Target, a DUF4252 domain-containing protein from Flavobacterium: MKNIIALSLALFLVSCGVKTPYAAFKKENKEQVAVSFGASRFLVKTIVGKKEFESLNSQVSGIKKFHILVSKPNPELLKENFKVFLKENDFEEIFQVNNVKDKVRIYSFEKGEDLKELLIEIENDSEIVLLKVQGDLKINDLGSLTAFNDLK

Starting design, a 68-residue minibinder: KLLEAIALIIKIVAKILASFFNDDDGDDGDDKPPAASRVLRRLARAFKILQNSSSSSTNFRRFRRRFS

Co-folded model of the target and the binder:
């Protein structure tokens, strides 16, 4: 019984040393980062309002924290290191859309059968914006019979 | 549906950034509104791209099992 508590504490302490691979990626590339911050779901709910947050939560539930990163202009090294970060941490590209000026790419990170993170890359010729949503995510549109019925 | 959720995430982040850049009292003499405005416009464009793409279901069939 006490060994289970000690194992749980050890897992928690490992997280504290290098909190996440994403945090290490940001630290390695801080010279090319213009803005970087995280916000808990409670802070986000306060800023955007309960109604708008619940609208998001009805489509993607289980969100605990948001992370935003905006690069400085021409972040070529950051872009290369981001590609390495994705491979090293088993992020999978699930969607890509391009137009003349912009690329939007979406990556997912799963642990077992659980979706833990979604990472949205918004890129143009000169800058990159990374949006990360973290938690125990469930995307509710996949099982929505109401959405199917409403379209008919 | 996934794209609608992602578009909503982008909209919420744009509101967060706008909130942070509206009340920055220490740096108001700086050119922060143009930099924040540029990021917000890029997020708005990404939001519209994703909303327009959400009307096409062909691109999602290959990824649907990733979300089941």

The target site combines a hydrophobic strand surface (I68, I94, F95, I106, I120, I122, L131), helical residues such as E52, L56 and Q59, and a loop stretch from I139 to N149. Every structure and outcome here is computed, and none comes from an assay. Substitutions are always in the binder, and the residues they touch belong to the target. The parent sequence is the best design so far.

## Mutant 1

Problem: The starting design has no reliable pose, hence no contacts to consult. Do R42->T in helix 2 and S68->Q at the C-terminus damage the interface?

Solution: No, predicted binding benefits, and this becomes the parent sequence. T42 hydrogen-bonds to target N124 and E127, while Q68 finds no lasting partner. A short polar side chain may suit this spot, though neither substitution is tested alone.

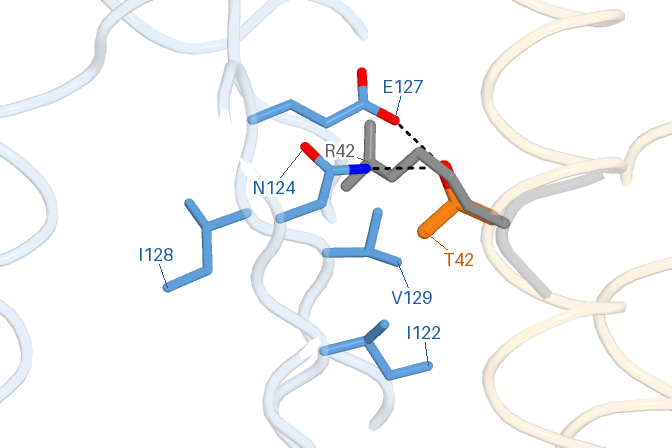
R42->T near target N124 and E127, with the old side chain gray, the new one orange and the target blue. Throughout, dashed lines are the polar contacts of just the one model drawn; the description keeps to bonds found in a majority of the models.

## Mutant 2

Problem: Binder loop residue S53 rests against target V97. Does S53->P compromise recognition?

Solution: No, predicted recognition is about the same, and the parent stays. Proline makes no stable contact, the pose shifts, and binder L50 leaves target F95. These contacts appear dispensable here.

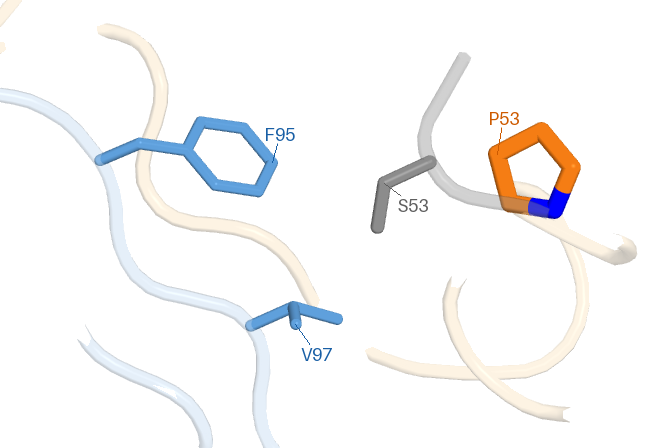
S53->P beside target F95 and V97.

## Mutant 3

Problem: In helix 1, L3 packs against target F95, and I10 against I122 and L131. In helix 2, I49 meets V97, N99 and D102. With L3->M, I10->F and I49->Y, would this be a poorer binder?

Solution: Yes, it is predicted to be poorer, with no reliable pose. Two new aromatic rings may crowd the strand surface, but the blame cannot be divided.

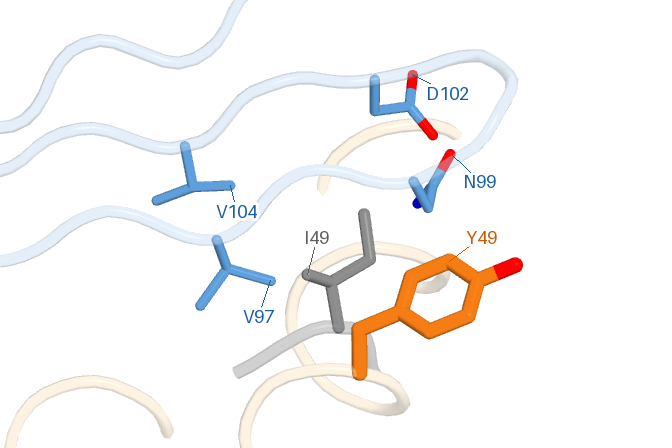
I49->Y with target V97, N99, D102 and V104.

## Mutant 4

Problem: In helix 1, I9 contacts target L56, I120 and V133, and V13 contacts I68 and L131. R64 in helix 3 has no regular partner. Are I9->V, V13->R and R64->E together positive, negative or null for affinity?

Solution: Negative, by prediction, and no dependable pose remains. Arginine is the natural suspect, since burying a charge among hydrophobic side chains is costly.

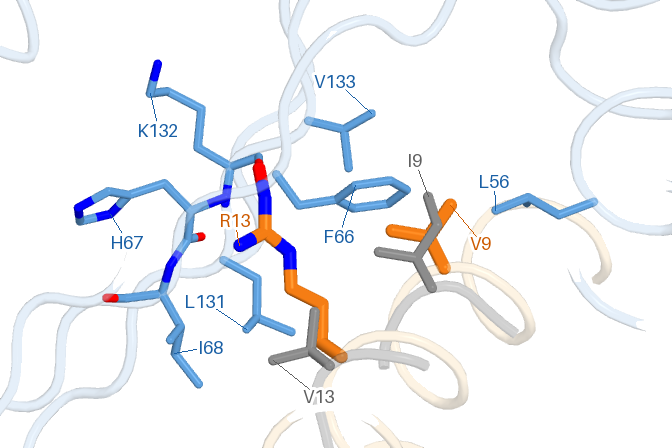
V13->R and I9->V near target L56, I68, L131 and V133.

## Mutant 5

Problem: L2, at the start of helix 1, grazes target I94 and I139. Would L2->M strengthen binding?

Solution: No, predicted binding stays about the same, and the parent is kept. Methionine packs more fully against both, but binder A5 loses its backbone hydrogen bond to target Q59. The effects may cancel.

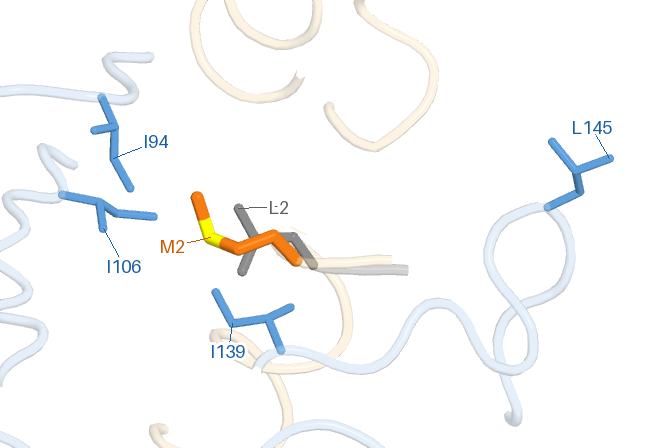
L2->M among target I94, I106, I139 and L145.

## Mutant 6

Problem: The N-terminal K1 only brushes target Q59 and D141. Does K1->S damage the interface?

Solution: No, predicted binding benefits greatly, giving a new parent sequence. The S1 backbone hydrogen-bonds to target Q59 and the backbone of N140. Binder L3 gains L145, and E4 gains Q59 and F148, although the A5 hydrogen bond and L50's contact with V104 go. A small residue probably lets the start of the helix settle against the target.

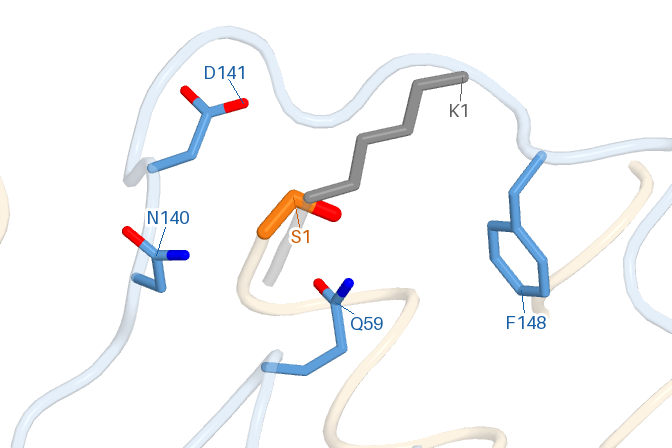
K1->S with target Q59, N140, D141 and F148.

## Mutant 7

Problem: L2 now packs against target I94 and L145, I12 in helix 1 meets E52 and L56, and loop residue S57 skims I94. Do L2->F, I12->F and S57->Q compromise recognition?

Solution: Yes, predicted recognition suffers. F2 reaches target I106, L118 and I139 and bonds backbone to backbone with D141. F12 adds V44, V48 and F53, while Q57 grazes Q96. However, binder E4 and L8 lose Q59, and S1 loses N140. The added bulk may unseat the helix, though no single cause is isolated.

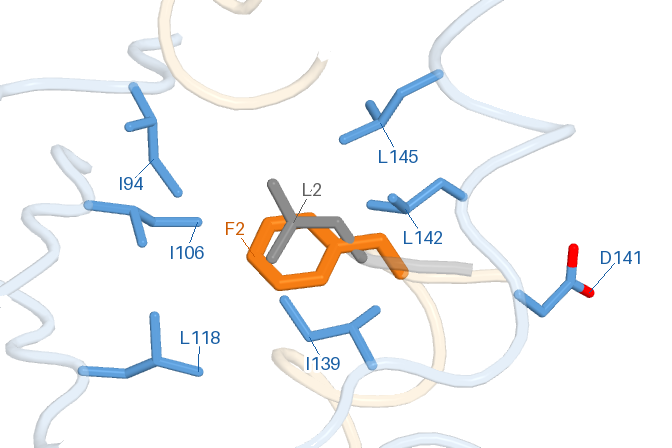
L2->F with target I94, I106, L118, I139 and D141.

## Mutant 8

Problem: I9 sits against target L56, I120 and V133. In helix 3, R62 forms a salt bridge with E92, and F63 nestles among I94, S108, L115, I139 and L142. Would I9->L, R62->Y and F63->L make a poorer binder?

Solution: Yes, a much poorer one in the prediction. The pose shifts. L9 adds target F66 and L131, but Y62 loses the salt bridge and L63 keeps only I94. Helix 3 has probably lost its anchorage.

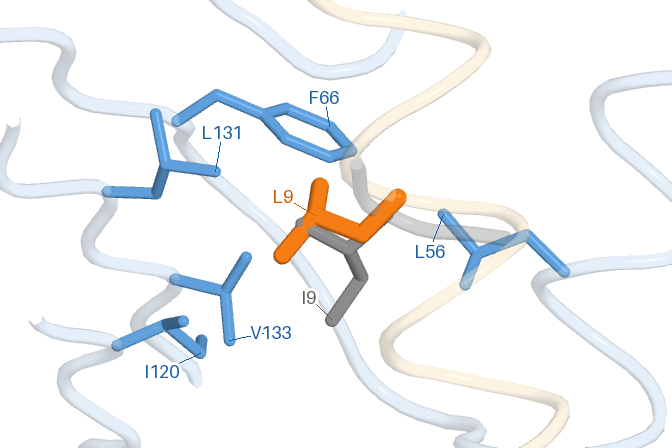
I9->L among target L56, F66, I120, L131 and V133.

## Mutant 9

Problem: L8 in helix 1 lies against target S55, L56, Q59 and L151, while S57 skims I94. How do L8->Q and S57->Q rate for affinity?

Solution: Negative, the model suggests. Q8 hydrogen-bonds to S55 and keeps L56 but loses Q59 and L151, and Q57 has no stable contact. The new bond may not repay the lost hydrophobic packing, although S57->Q could also contribute.

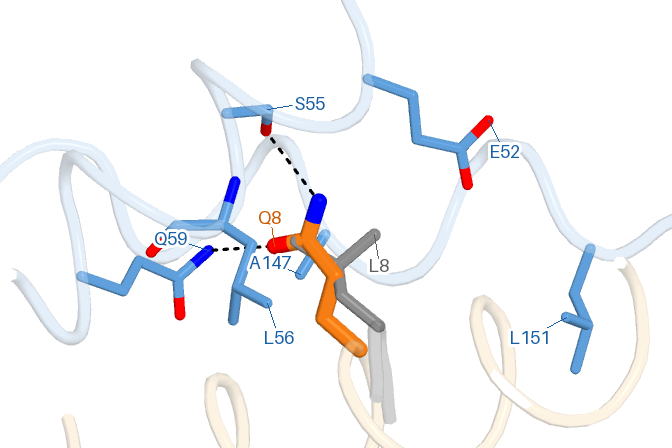
L8->Q near target S55, L56, Q59 and L151.

## Mutant 10

Problem: S53 still rests on target V97. Would S53->A make binding stronger?

Solution: No, it is predicted to weaken. Alanine just grazes target F95, and the pose shifts, taking binder L3 off L145, and E4 and A7 off F148. Proline also lost V97, without penalty in an earlier parent, so the local contacts do not explain this result.

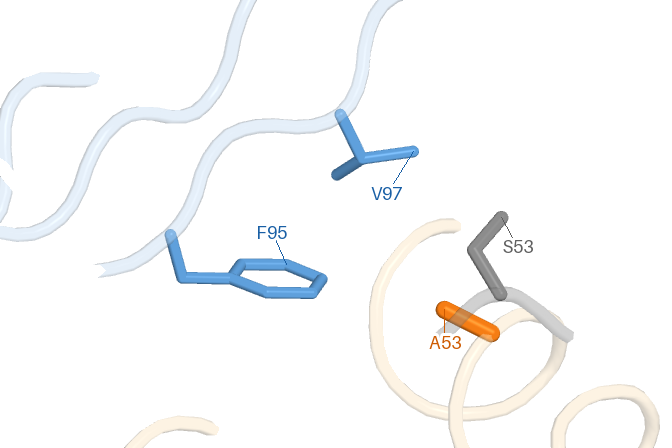
S53->A beside target F95 and V97.

## Mutant 11

Problem: In helix 1, I6 packs against target I106 and I120, and K15 forms a salt bridge with E52. In helix 2, A46 touches I122. Do I6->W, K15->Y and A46->S damage the interface?

Solution: Yes, predicted binding suffers badly, and no reliable pose emerges. Tryptophan may be too large, tyrosine cannot form the salt bridge, and serine puts a hydroxyl beside a hydrophobic residue. Any of these could matter.

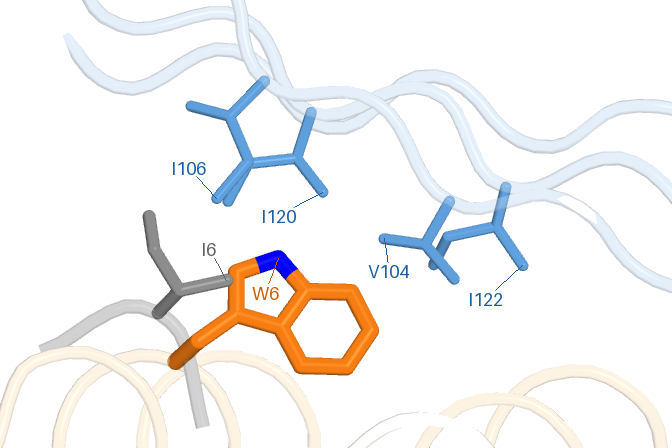
I6->W with target V104, I106, I120 and I122.

## Mutant 12

Problem: A7 in helix 1 lies against target F148. Does A7->P compromise recognition?

Solution: Yes, modelled recognition is compromised. P7 has no lasting contact, and in the shifted pose binder L3 loses L145 and E4 loses F148. Proline lacks the amide hydrogen that a helix needs, so it probably distorts this segment.

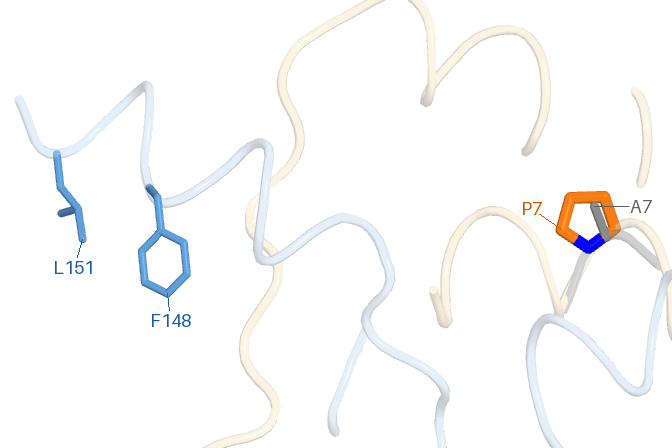
A7->P near target F148 and L151.

## Mutant 13

Problem: L8 meets target S55, L56, Q59 and L151, and L17, further along helix 1, meets F37 and I68. F67 in helix 3 covers E110, E113, D114 and L115. Would L8->V, L17->F and F67->L give a poorer binder?

Solution: Yes, a far poorer one is predicted. V8 keeps only L56, F17 keeps only I68, and L67 hardly reaches E110. Thinner packing at all three positions plausibly adds up.

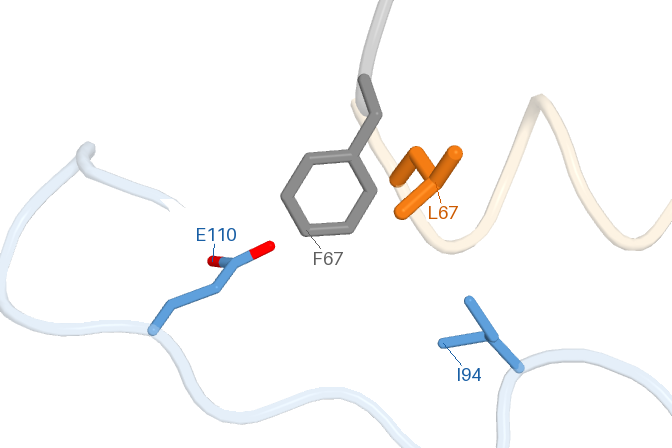
F67->L near target I94 and E110, with the parent overlaid on the mutant's pose.

## Mutant 14

Problem: R66 in helix 3 forms a salt bridge with target E110. Is R66->Y positive, negative or null for affinity?

Solution: Negative, as computed. Tyrosine packs against I94 and I139 and hydrogen-bonds to S108 and E110. Yet the pose shifts, and binder L3 and A7 lose L145 and F148. The charge pair seems to hold the binder in place better than these new contacts do.

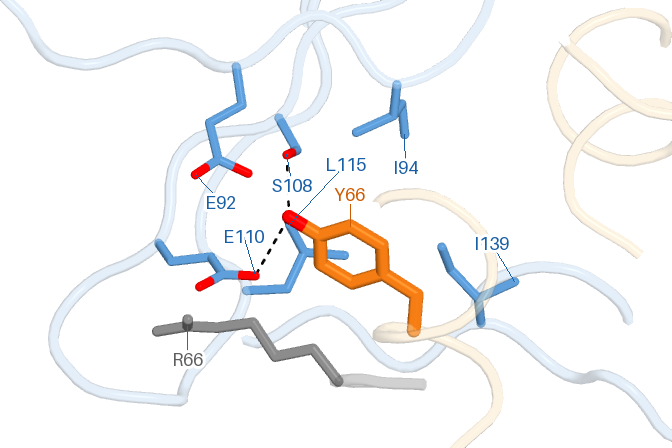
R66->Y near target I94, S108, E110 and I139, with the parent overlaid on the mutant's pose.

## Mutant 15

Problem: F21 in helix 1 brushes target V35. F63 fills the hollow around I94, L115 and L142, and F67 covers E110 and its neighbors. Would F21->M, F63->M and F67->Y strengthen binding?

Solution: No, it is expected to weaken. The pose shifts, M21 has no stable partner, M63 retains only I94, and Y67 hydrogen-bonds to E92 instead. Losing the ring at 63 is a plausible but unisolated cause.

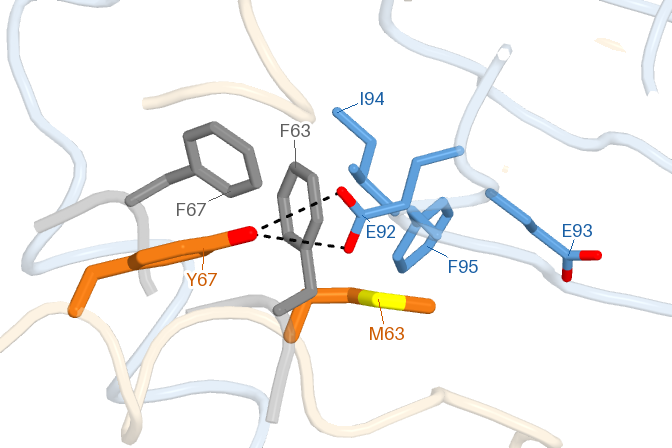
F63->M and F67->Y near target E92, I94 and F95, with the parent overlaid on the mutant's pose.

## Mutant 16

Problem: L2 contacts target I94 and L145, F20 in helix 1 contacts F37, and F67 covers E110, E113, D114 and L115. Do L2->F, F20->V and F67->H damage the interface?

Solution: No, predicted binding benefits, and this becomes the parent sequence. F2 packs among I94, F95, I106, I139, L142 and L145 and bonds backbone to backbone with D141, although S1 loses N140. H67 keeps L115 and hydrogen-bonds to E110, while V20 only grazes F37. Fuller packing and a polar ring beside an acid may both help. L2->F also appears in the weaker mutant 7, so the credit belongs to the combination.

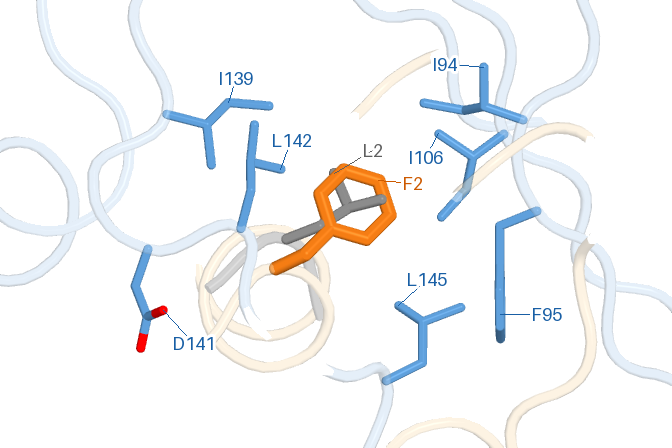
L2->F among target I94, F95, I106, I139, L142 and L145.

## Mutant 17

Problem: L3 packs against target F95, L145 and F148, and F63 against I94, S108, L115, I139 and L142. Do L3->G and F63->I compromise recognition?

Solution: Yes, severely, according to the prediction. G3 makes no stable contact, and I63 touches just I94 and F95. The pose shifts, and binder F2 loses D141 and L142. Both substitutions remove hydrophobic bulk, and glycine may also loosen the helix.

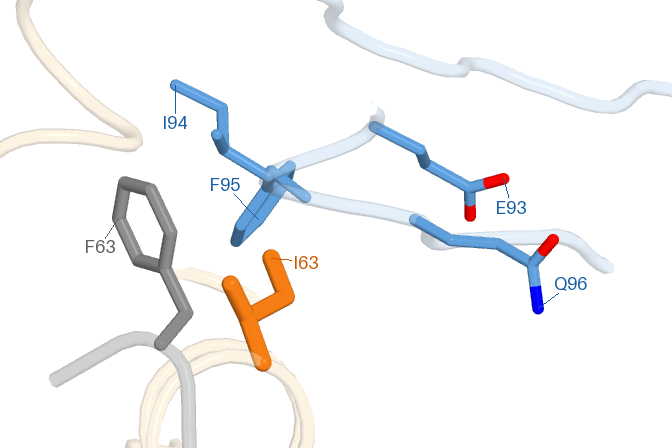
F63->I near target I94 and F95, with the parent overlaid on the mutant's pose.

## What the target wants

The best design is mutant 16, carrying K1->S, L2->F, F20->V, R42->T, F67->H and S68->Q. Its modelled interface is confident, and its predicted binding is far better than the start's.

Final sequence: SFLEAIALIIKIVAKILASVFNDDDGDDGDDKPPAASRVLRTLARAFKILQNSSSSSTNFRRFRRRHQ

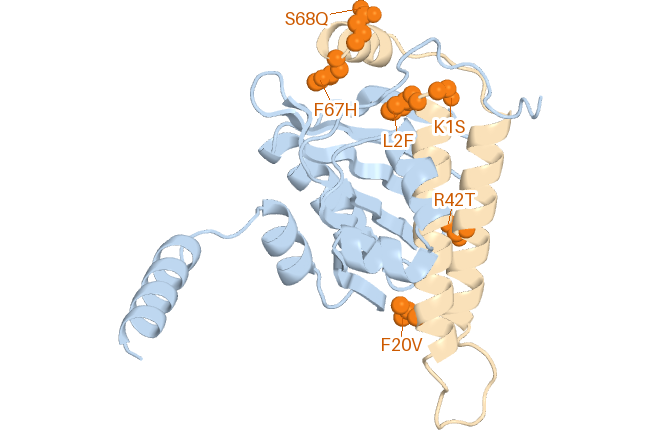
The final complex, with the target pale blue, the binder pale orange and the side chains that differ from the start as orange spheres.

The predictions favor a small residue at binder position 1, the only improvement shown in isolation, followed by a hydrophobic face on helix 1. F2 and L3 fit around target F95 and L145, A7 meets F148, and aliphatic residues at 6, 8, 9, 10, 12, 13 and 17 cover the strands and the helix bearing L56. In helix 3 they favor phenylalanine at 63, since every replacement, always made alongside other substitutions, accompanies a shifted pose and weaker predicted binding.

Around this core, the favored design pairs basic or polar side chains with target acids: K11 and K15 with E52, R38 and T42 with E127, R45 with D102, R62 and R66 with E92, and R66 and H67 with E110.

The predictions argue against proline at 7, alanine at 53 and tyrosine at 66. Less directly, they discourage aromatic bulk at 6, 10, 12 and 49, charge at 13, and trimming the side chains at 3 and 8.